# Fitting a minibinder to a Streptomyces ANTAR protein

A glycine sits in the middle of one of this target's helices, leaving a spot with no side chain among valine, methionine and alanine neighbours. The target is an ANTAR domain-containing protein from Streptomyces, and its partner here was an 80-residue helical minibinder.

Target sequence: MAPEGDAVSDAEKPQTEMEQLRQALETRPVIDRAHGVLMATHGCTPGEAWEVLKTASQETNTKLRTVAEEVTETTQGEPLPSEVRKAIQTALASLGKL

Starting binder: QSRAEELAEFYLREFGSVEKVIEKILEETAKRFGVDPPEMKADERAKRMLEKLIKEGASYDVLEGFGLAAAVRYKRELEQ

Folding the sequences together gives this model.
Amino acid sequence: MAPEGDAVSDAEKPQTEMEQLRQALETRPVIDRAHGVLMATHGCTPGEAWEVLKTASQETNTKLRTVAEEVTETTQGEPLPSEVRKAIQTALASLGKL
Amino acid sequence: QSRAEELAEFYLREFGSVEKVIEKILEETAKRFGVDPPEMKADERAKRMLEKLIKEGASYDVLEGFGLAAAVRYKRELEQ
């Protein structure tokens, strides 16, 4: 019997609970900074900021951490990639922030 | 003890007051963009929003992101 489907087996799914937790701890500061940026630039609530980041990530097939990094980097003069910018603008418009 | 309560307690212990946290964020972000810190620290709208975020237990990273974006906006207004 193969151990497939065993939720506690690290050998069958290296991206398990441990890897997911590690990634969350490493990406939380980045995502939090992007929340702050959106609140300052567009008046988003925390929930609205999360929805903008999540939607942009989903629409562009880009990792959430990467979207958050790109949003934060706009404060350093880096323009958003055009597809990410469009997705963010669409999400903001749907929330009434544009 | 909730995360929001822990963060608020940390801010008070490490900085002494909510106002000092606000001043530190605005000063550091203004310095990064070459904006005059006294003028940016007089931005009452940014200060009011930061005060609210601190009292709601926003993480320091949220406050930093807010401050960075506020400094960029302030610099753009000066250049117009």
């Amino acid at each position: 019997m193969a151990p497939e489907g065993d939720a506690v087996s690290d050998a069958e799914k290296p991206q398990t609970e441990m890897e997911q937790l590690r990634q969350a701890l490493e990406t939380r500061p980045v995502i939090d900074r992007a929340h702050g940026v959106l609140m300052a630039t567009h008046g988003c609530t925390p929930g609205e900021a999360w929805e903008v980041l999540k939607t942009a990530s989903q629409e562009t097939n880009t990792k959430l951490r990467t979207v958050a990094e790109e949003v934060t980097e706009t404060t350093q003069g880096e323009p958003l990639p055009s597809e990410v910018r469009k997705a963010i603008q669409t999400a903001l418009a749907s929330l009434g922030k544009l | 003890q909730s995360r929001a309560e822990e963060l608020a307690e940390f801010y008070l212990r490490e900085f002494g007051s909510v106002e000092k946290v606000i001043e530190k964020i605005l000063e550091e972000t203004a310095k990064r963009f070459g904006v005059d810190p006294p003028e940016m620290k007089a931005d009452e709208r940014a200060k009011r929003m930061l005060e609210k975020l601190i009292k709601e237990g926003a993480s320091y990273d949220v406050l930093e992101g807010f401050g960075l974006a506020a400094a960029v906006r302030y610099k753009r207004e000066l250049e117009q």

Every structure described here was computed rather than measured, as was every gain, loss or tie in binding.

At the start, the binder's helix 4 supplied most of the interface. Its F66 lay across that glycine, target G36, and the nearby M39 and A40. Binder D61 and E64 formed salt bridges with target R33, while binder L68 and V72 joined F33 from helix 1 around target T75. All substitutions were made in the binder, each time on the best design so far.

## F33I

Owing to F33I, the modelled complex strengthened greatly. Both side chains rested against target T75 from helix 1, and binder L53 lost its contact with target M39. These contacts do not explain the gain, though the compact, branched isoleucine may have fitted beside the threonine better than a broad ring. F33I was carried forward.

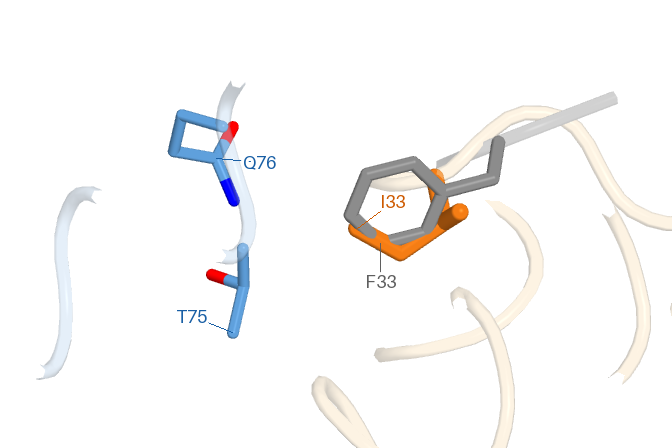
F33I beside target T75 and Q76, with the old side chain in gray, the new one in orange and target residues in blue. Only one of the repeated predictions is pictured each time, with dashes for its possible hydrogen bonds; the text counts only contacts that most of the models share.

## S59K

For S59K, the model expected binding to fall. The loop serine had hydrogen-bonded to target D32, whereas lysine placed a positive charge near target R28. Trading a hydrogen bond for repulsion probably outweighed the new packing of binder L53 on target M39 and binder E64 on target R33. Serine stayed.

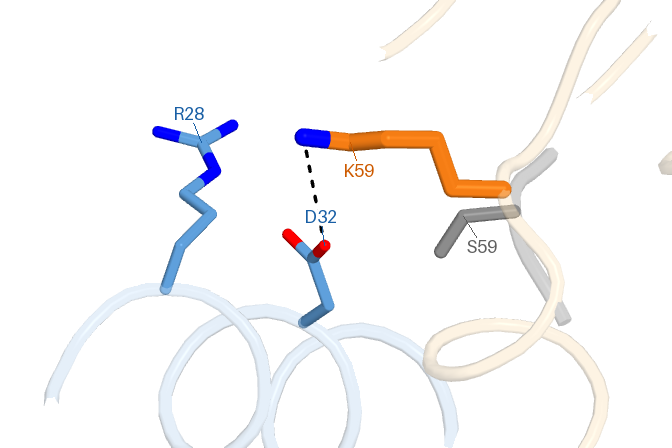
S59K with target R28 and D32.

## R32N/D61I

Basically, R32N/D61I pushed predicted binding far downward, and the variant was dropped. Binder R32, in helix 1, had only grazed target Q76. Binder D61 had touched target P29 and formed a salt bridge with R33, close to the target's similarly charged D32. The variant could not be placed reliably on the target, so there were no new contacts to interpret, and neither substitution could be blamed alone.

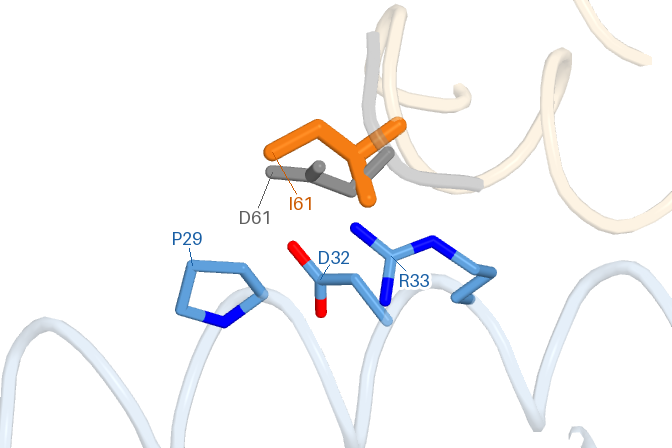
D61I with target P29, D32 and R33.

## I33P

With I33P, the modelled complex weakened sharply. Isoleucine had leaned on target T75, but the proline variant had no dependable binding position. Proline lacks the backbone hydrogen needed to continue a helix's hydrogen bonding, so it may have distorted this part of helix 1. Isoleucine remained.

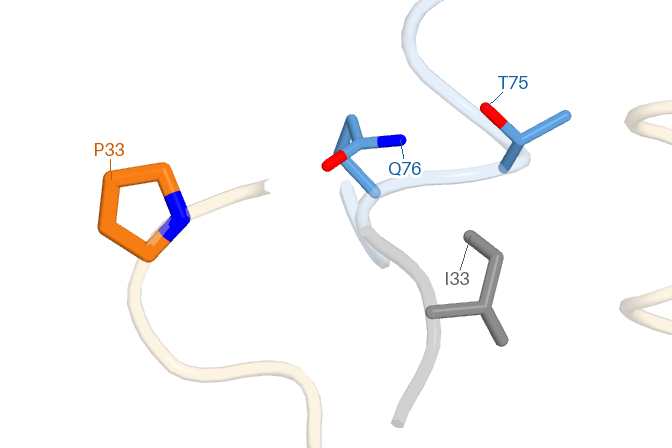
I33P laid onto the earlier design's pose, beside target T75 and Q76.

## V72A

For V72A, the model expected binding to rise. Alanine still reached target T75 from helix 4, and binder E64 gained packing against target R33. The smaller side chain may have let the helix settle more comfortably, and alanine also favors helices more than valine does. V72A joined F33I in the best design so far.

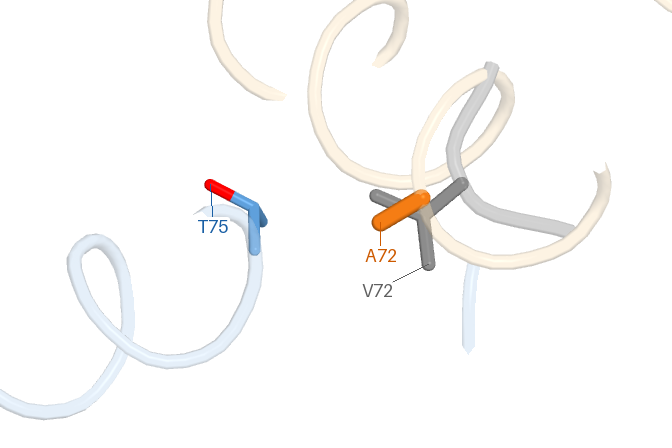
V72A beside target T75.

## E64A

E64A pushed predicted binding essentially nowhere. The glutamate in helix 4 had both packed against target R33 and formed a salt bridge with it, while alanine made no lasting target contact. That bridge appeared dispensable here, perhaps because binder D61 could still pair with the same arginine and no longer sat close to target D32. E64 was retained.

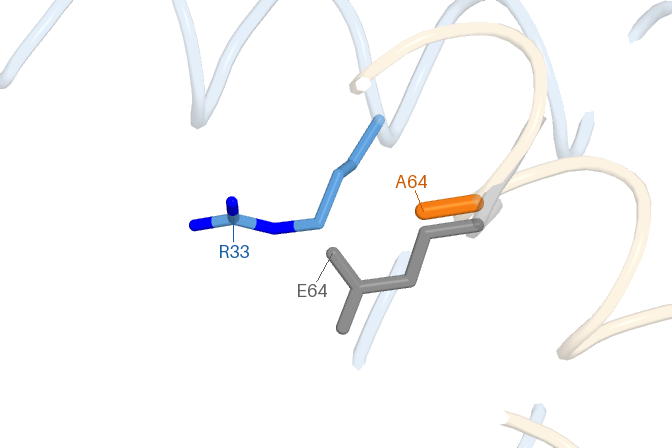
E64A beside target R33.

## A72E

Owing to A72E, the complex was predicted to weaken severely. Glutamate touched target T75 just as alanine had, so the contacts alone do not account for the drop. A plausible reason is the cost of fitting a longer, charged group into a snug space without a compensating partner. Alanine stayed.

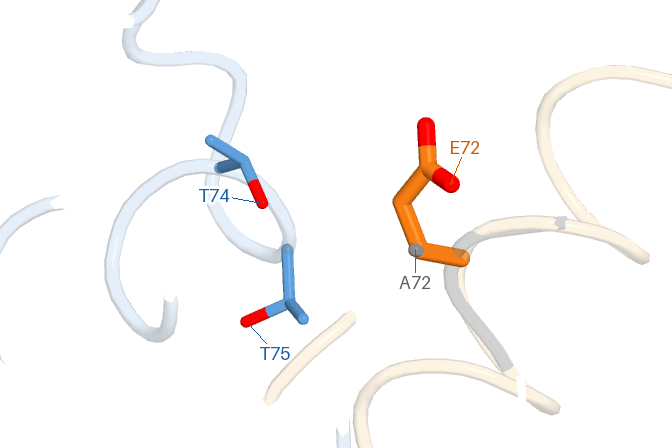
A72E with target T74 and T75.

## L68T/A72R

For L68T/A72R, the model expected binding to fall steeply. Both original helix 4 residues had rested on target T75, and the variant found no convincing placement. Threonine offers less nonpolar surface than leucine, and arginine adds bulk and charge, so either might have spoiled the fit. Neither was kept.

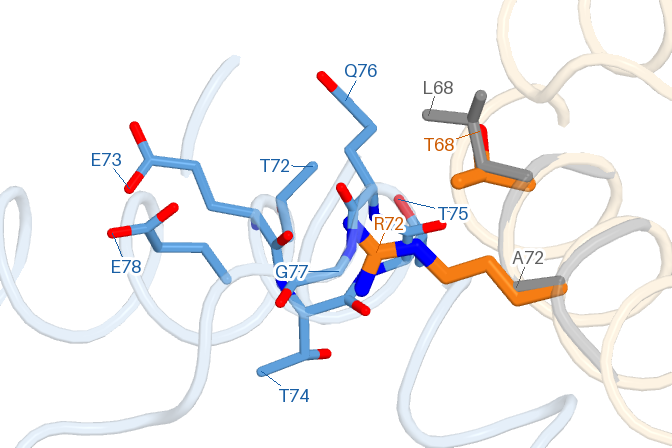
L68T/A72R laid onto the earlier design's pose, with target residues T72 through E78.

## L68A/A69I

L68A/A69I drove predicted binding far downward. Binder L68 had met target T75 and binder A69 had met target V37, but afterwards the binder's position was uncertain. Shrinking one side chain may have left a gap, while enlarging its neighbour may have propped helix 4 away from the target. The effects could not be separated, and the pair was discarded.

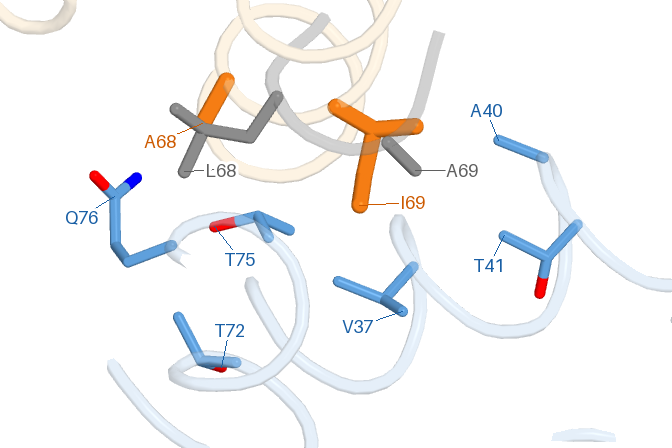
L68A/A69I with target residues including V37, A40, T72 and T75.

## I33M/F66M

Owing to I33M/F66M, the modelled complex weakened greatly. Binder M33 still touched target T75, but M66 reached only target A40, where phenylalanine had also covered G36 and M39. A flexible chain seems a poor replacement for a flat ring over the glycine, although I33M may have contributed too. The best design so far was unchanged.

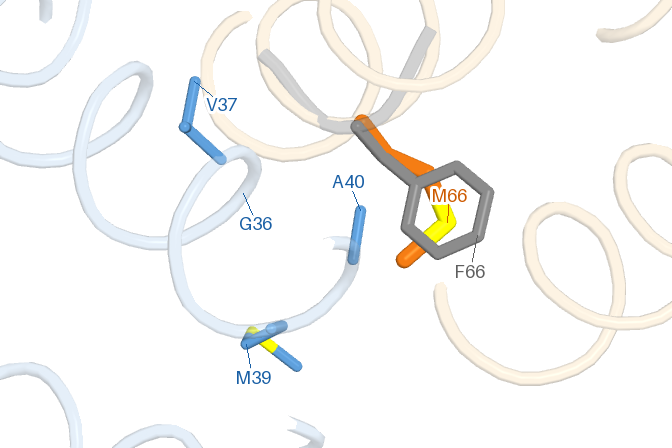
F66M with target G36, V37, M39 and A40.

## M49F/V62Y

For M49F/V62Y, the model expected binding to hold. In helix 3, M49 had made no consistent target contact, and phenylalanine now reached target M39. In helix 4, V62 had touched target D32, whereas tyrosine lay against H35, G36 and M39. The added aromatic packing brought no clear benefit, for reasons the contacts leave open, and the pair was not adopted.

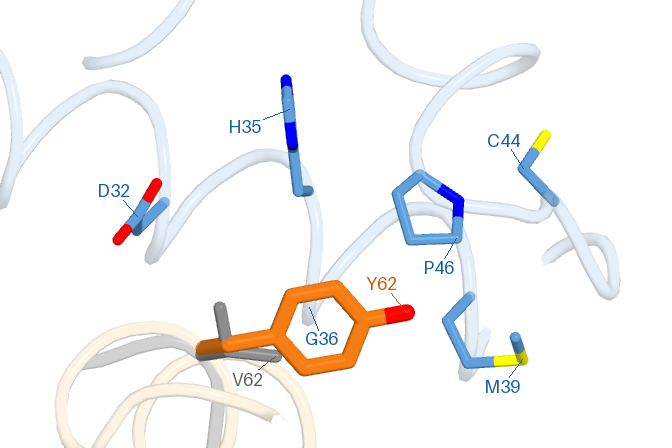
V62Y with target residues including D32, H35, G36 and M39.

## M49R/D61A

Basically, M49R/D61A pushed predicted binding upward. Unlike the methionine before it, R49 engaged the target, hydrogen-bonding to the backbone of M39. Binder A61 packed against target P29 and D32, giving up aspartate's salt bridge to R33 but also removing a negative charge next to D32. The new hydrogen bond, the relief of repulsion or both could explain the gain. Both substitutions were carried forward.

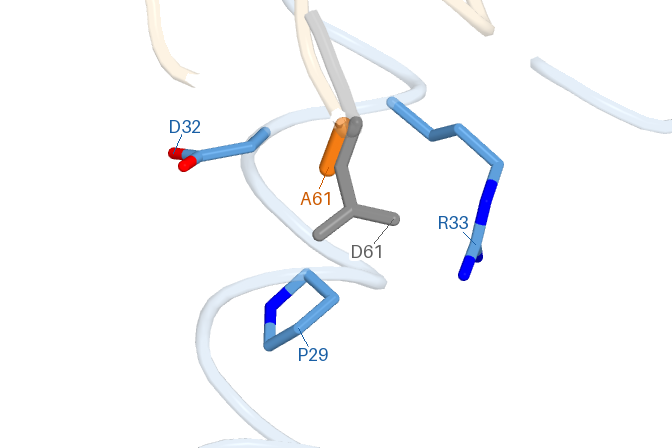
D61A with target P29, D32 and R33.

## I33K

With I33K, the modelled complex weakened. Isoleucine, which by now lay against both target T75 and Q76, gave way to a lysine that hydrogen-bonded to the T75 backbone. That bond apparently did not repay the lost nonpolar packing, and I33 stayed.

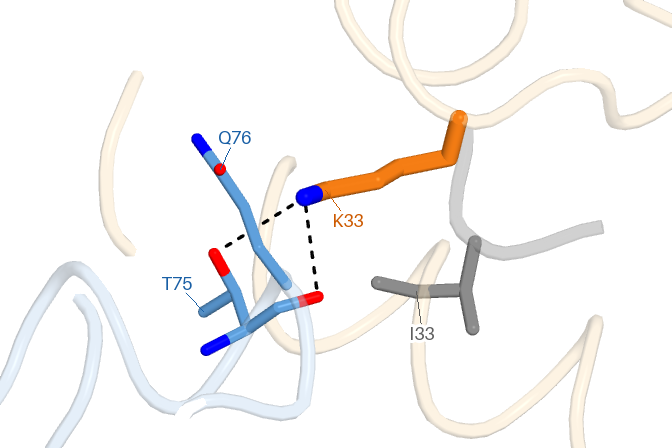
I33K beside target T75 and Q76.

## F66G

For F66G, the model expected binding to fall. The ring had covered target G36, M39 and A40, while glycine only brushed G36, V37 and A40. Binder V62 also lost target M39, and binder A69 lost target V37. Binder R49 gained a hydrogen bond to the target's A40 backbone and L53 picked up target M39, but these seemingly could not replace the central packing. F66 remained.

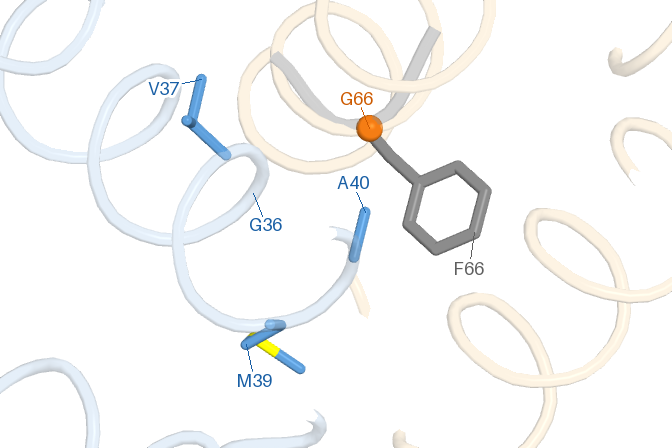
F66G with target G36, V37, M39 and A40.

## Y11H/P38A

Y11H/P38A moved predicted binding upward. Neither binder position 11, in helix 1, nor 38, in helix 2, had a persistent target contact before or after, so the interface offers no explanation. Replacing a helical proline may have steadied the binder's fold, but the histidine's share is unknown. Both substitutions were kept.

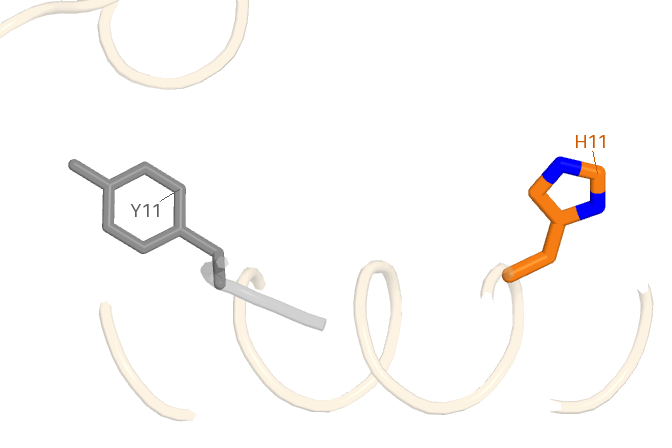
Y11H with the old binder laid onto the new pose and no target residue near enough to draw.

## F66Y

With F66Y, the modelled complex stayed about as strong as before. Tyrosine covered target G36, M39 and A40 just as phenylalanine had, although binder R49 lost its hydrogen bond to the target's M39 backbone. This suggests that the ring was the useful feature and the hydroxyl added little. Phenylalanine was retained.

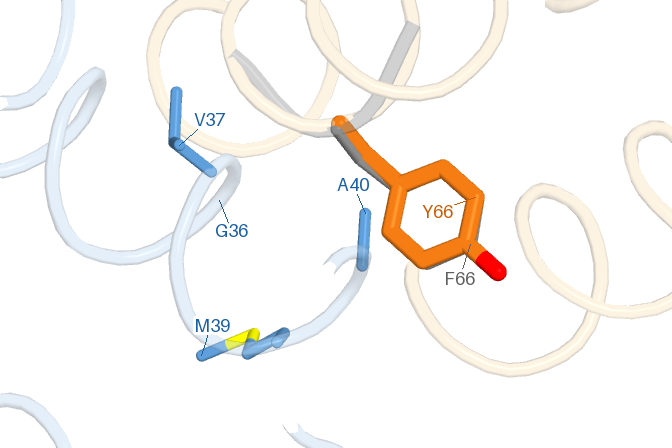
F66Y with target G36, V37, M39 and A40.

## The final design

The best design overall carried Y11H/F33I/P38A/M49R/D61A/V72A. Its predicted binding was far better than the starting design's, and its interface was modelled with confidence.

Final binder: QSRAEELAEFHLREFGSVEKVIEKILEETAKRIGVDPAEMKADERAKRRLEKLIKEGASYAVLEGFGLAAAARYKRELEQ

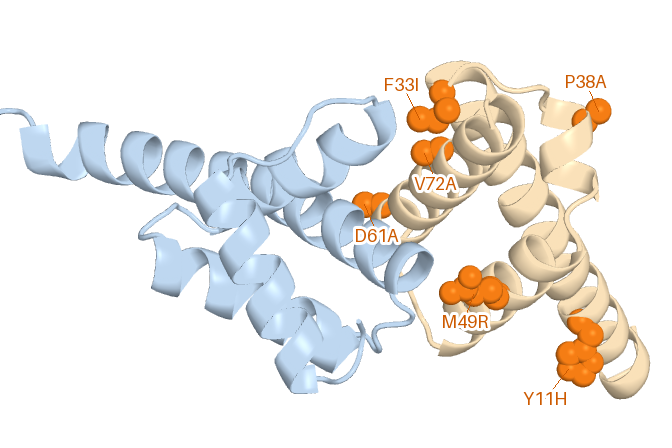
The whole final complex, with the target in pale blue, the binder in pale orange and side chains that differ from the start as orange spheres.

## What this target wants

The predictions favor an aromatic ring at binder position 66, lying over target G36, M39 and A40. Phenylalanine and tyrosine served about equally, while glycine fared worse. Around the ring, the final binder kept L53 and V62 against target M39, and the small A69 against target V37.

At target T75, the predictions favor nonpolar side chains of particular sizes: isoleucine over phenylalanine at binder position 33, and alanine over valine at 72. L68 completed this cluster, though it was never tested alone. The clearest things to avoid are proline or lysine at 33 and glutamate at 72. L68T/A72R, L68A/A69I and I33M/F66M were strongly disfavored as pairs.

At the charged end of the site, the predictions favor serine over lysine at binder position 59, preserving a hydrogen bond to target D32 and keeping positive charge away from target R28. Either salt bridge to target R33 could be given up, though removing both was not tried. Alanine at binder position 61 was favored together with an arginine at 49 that reached the target's backbone, whereas isoleucine at 61 together with R32N was strongly disfavored. Overall, the predictions favor a ring over the glycine, a close nonpolar fit around the threonine and no like charges facing each other.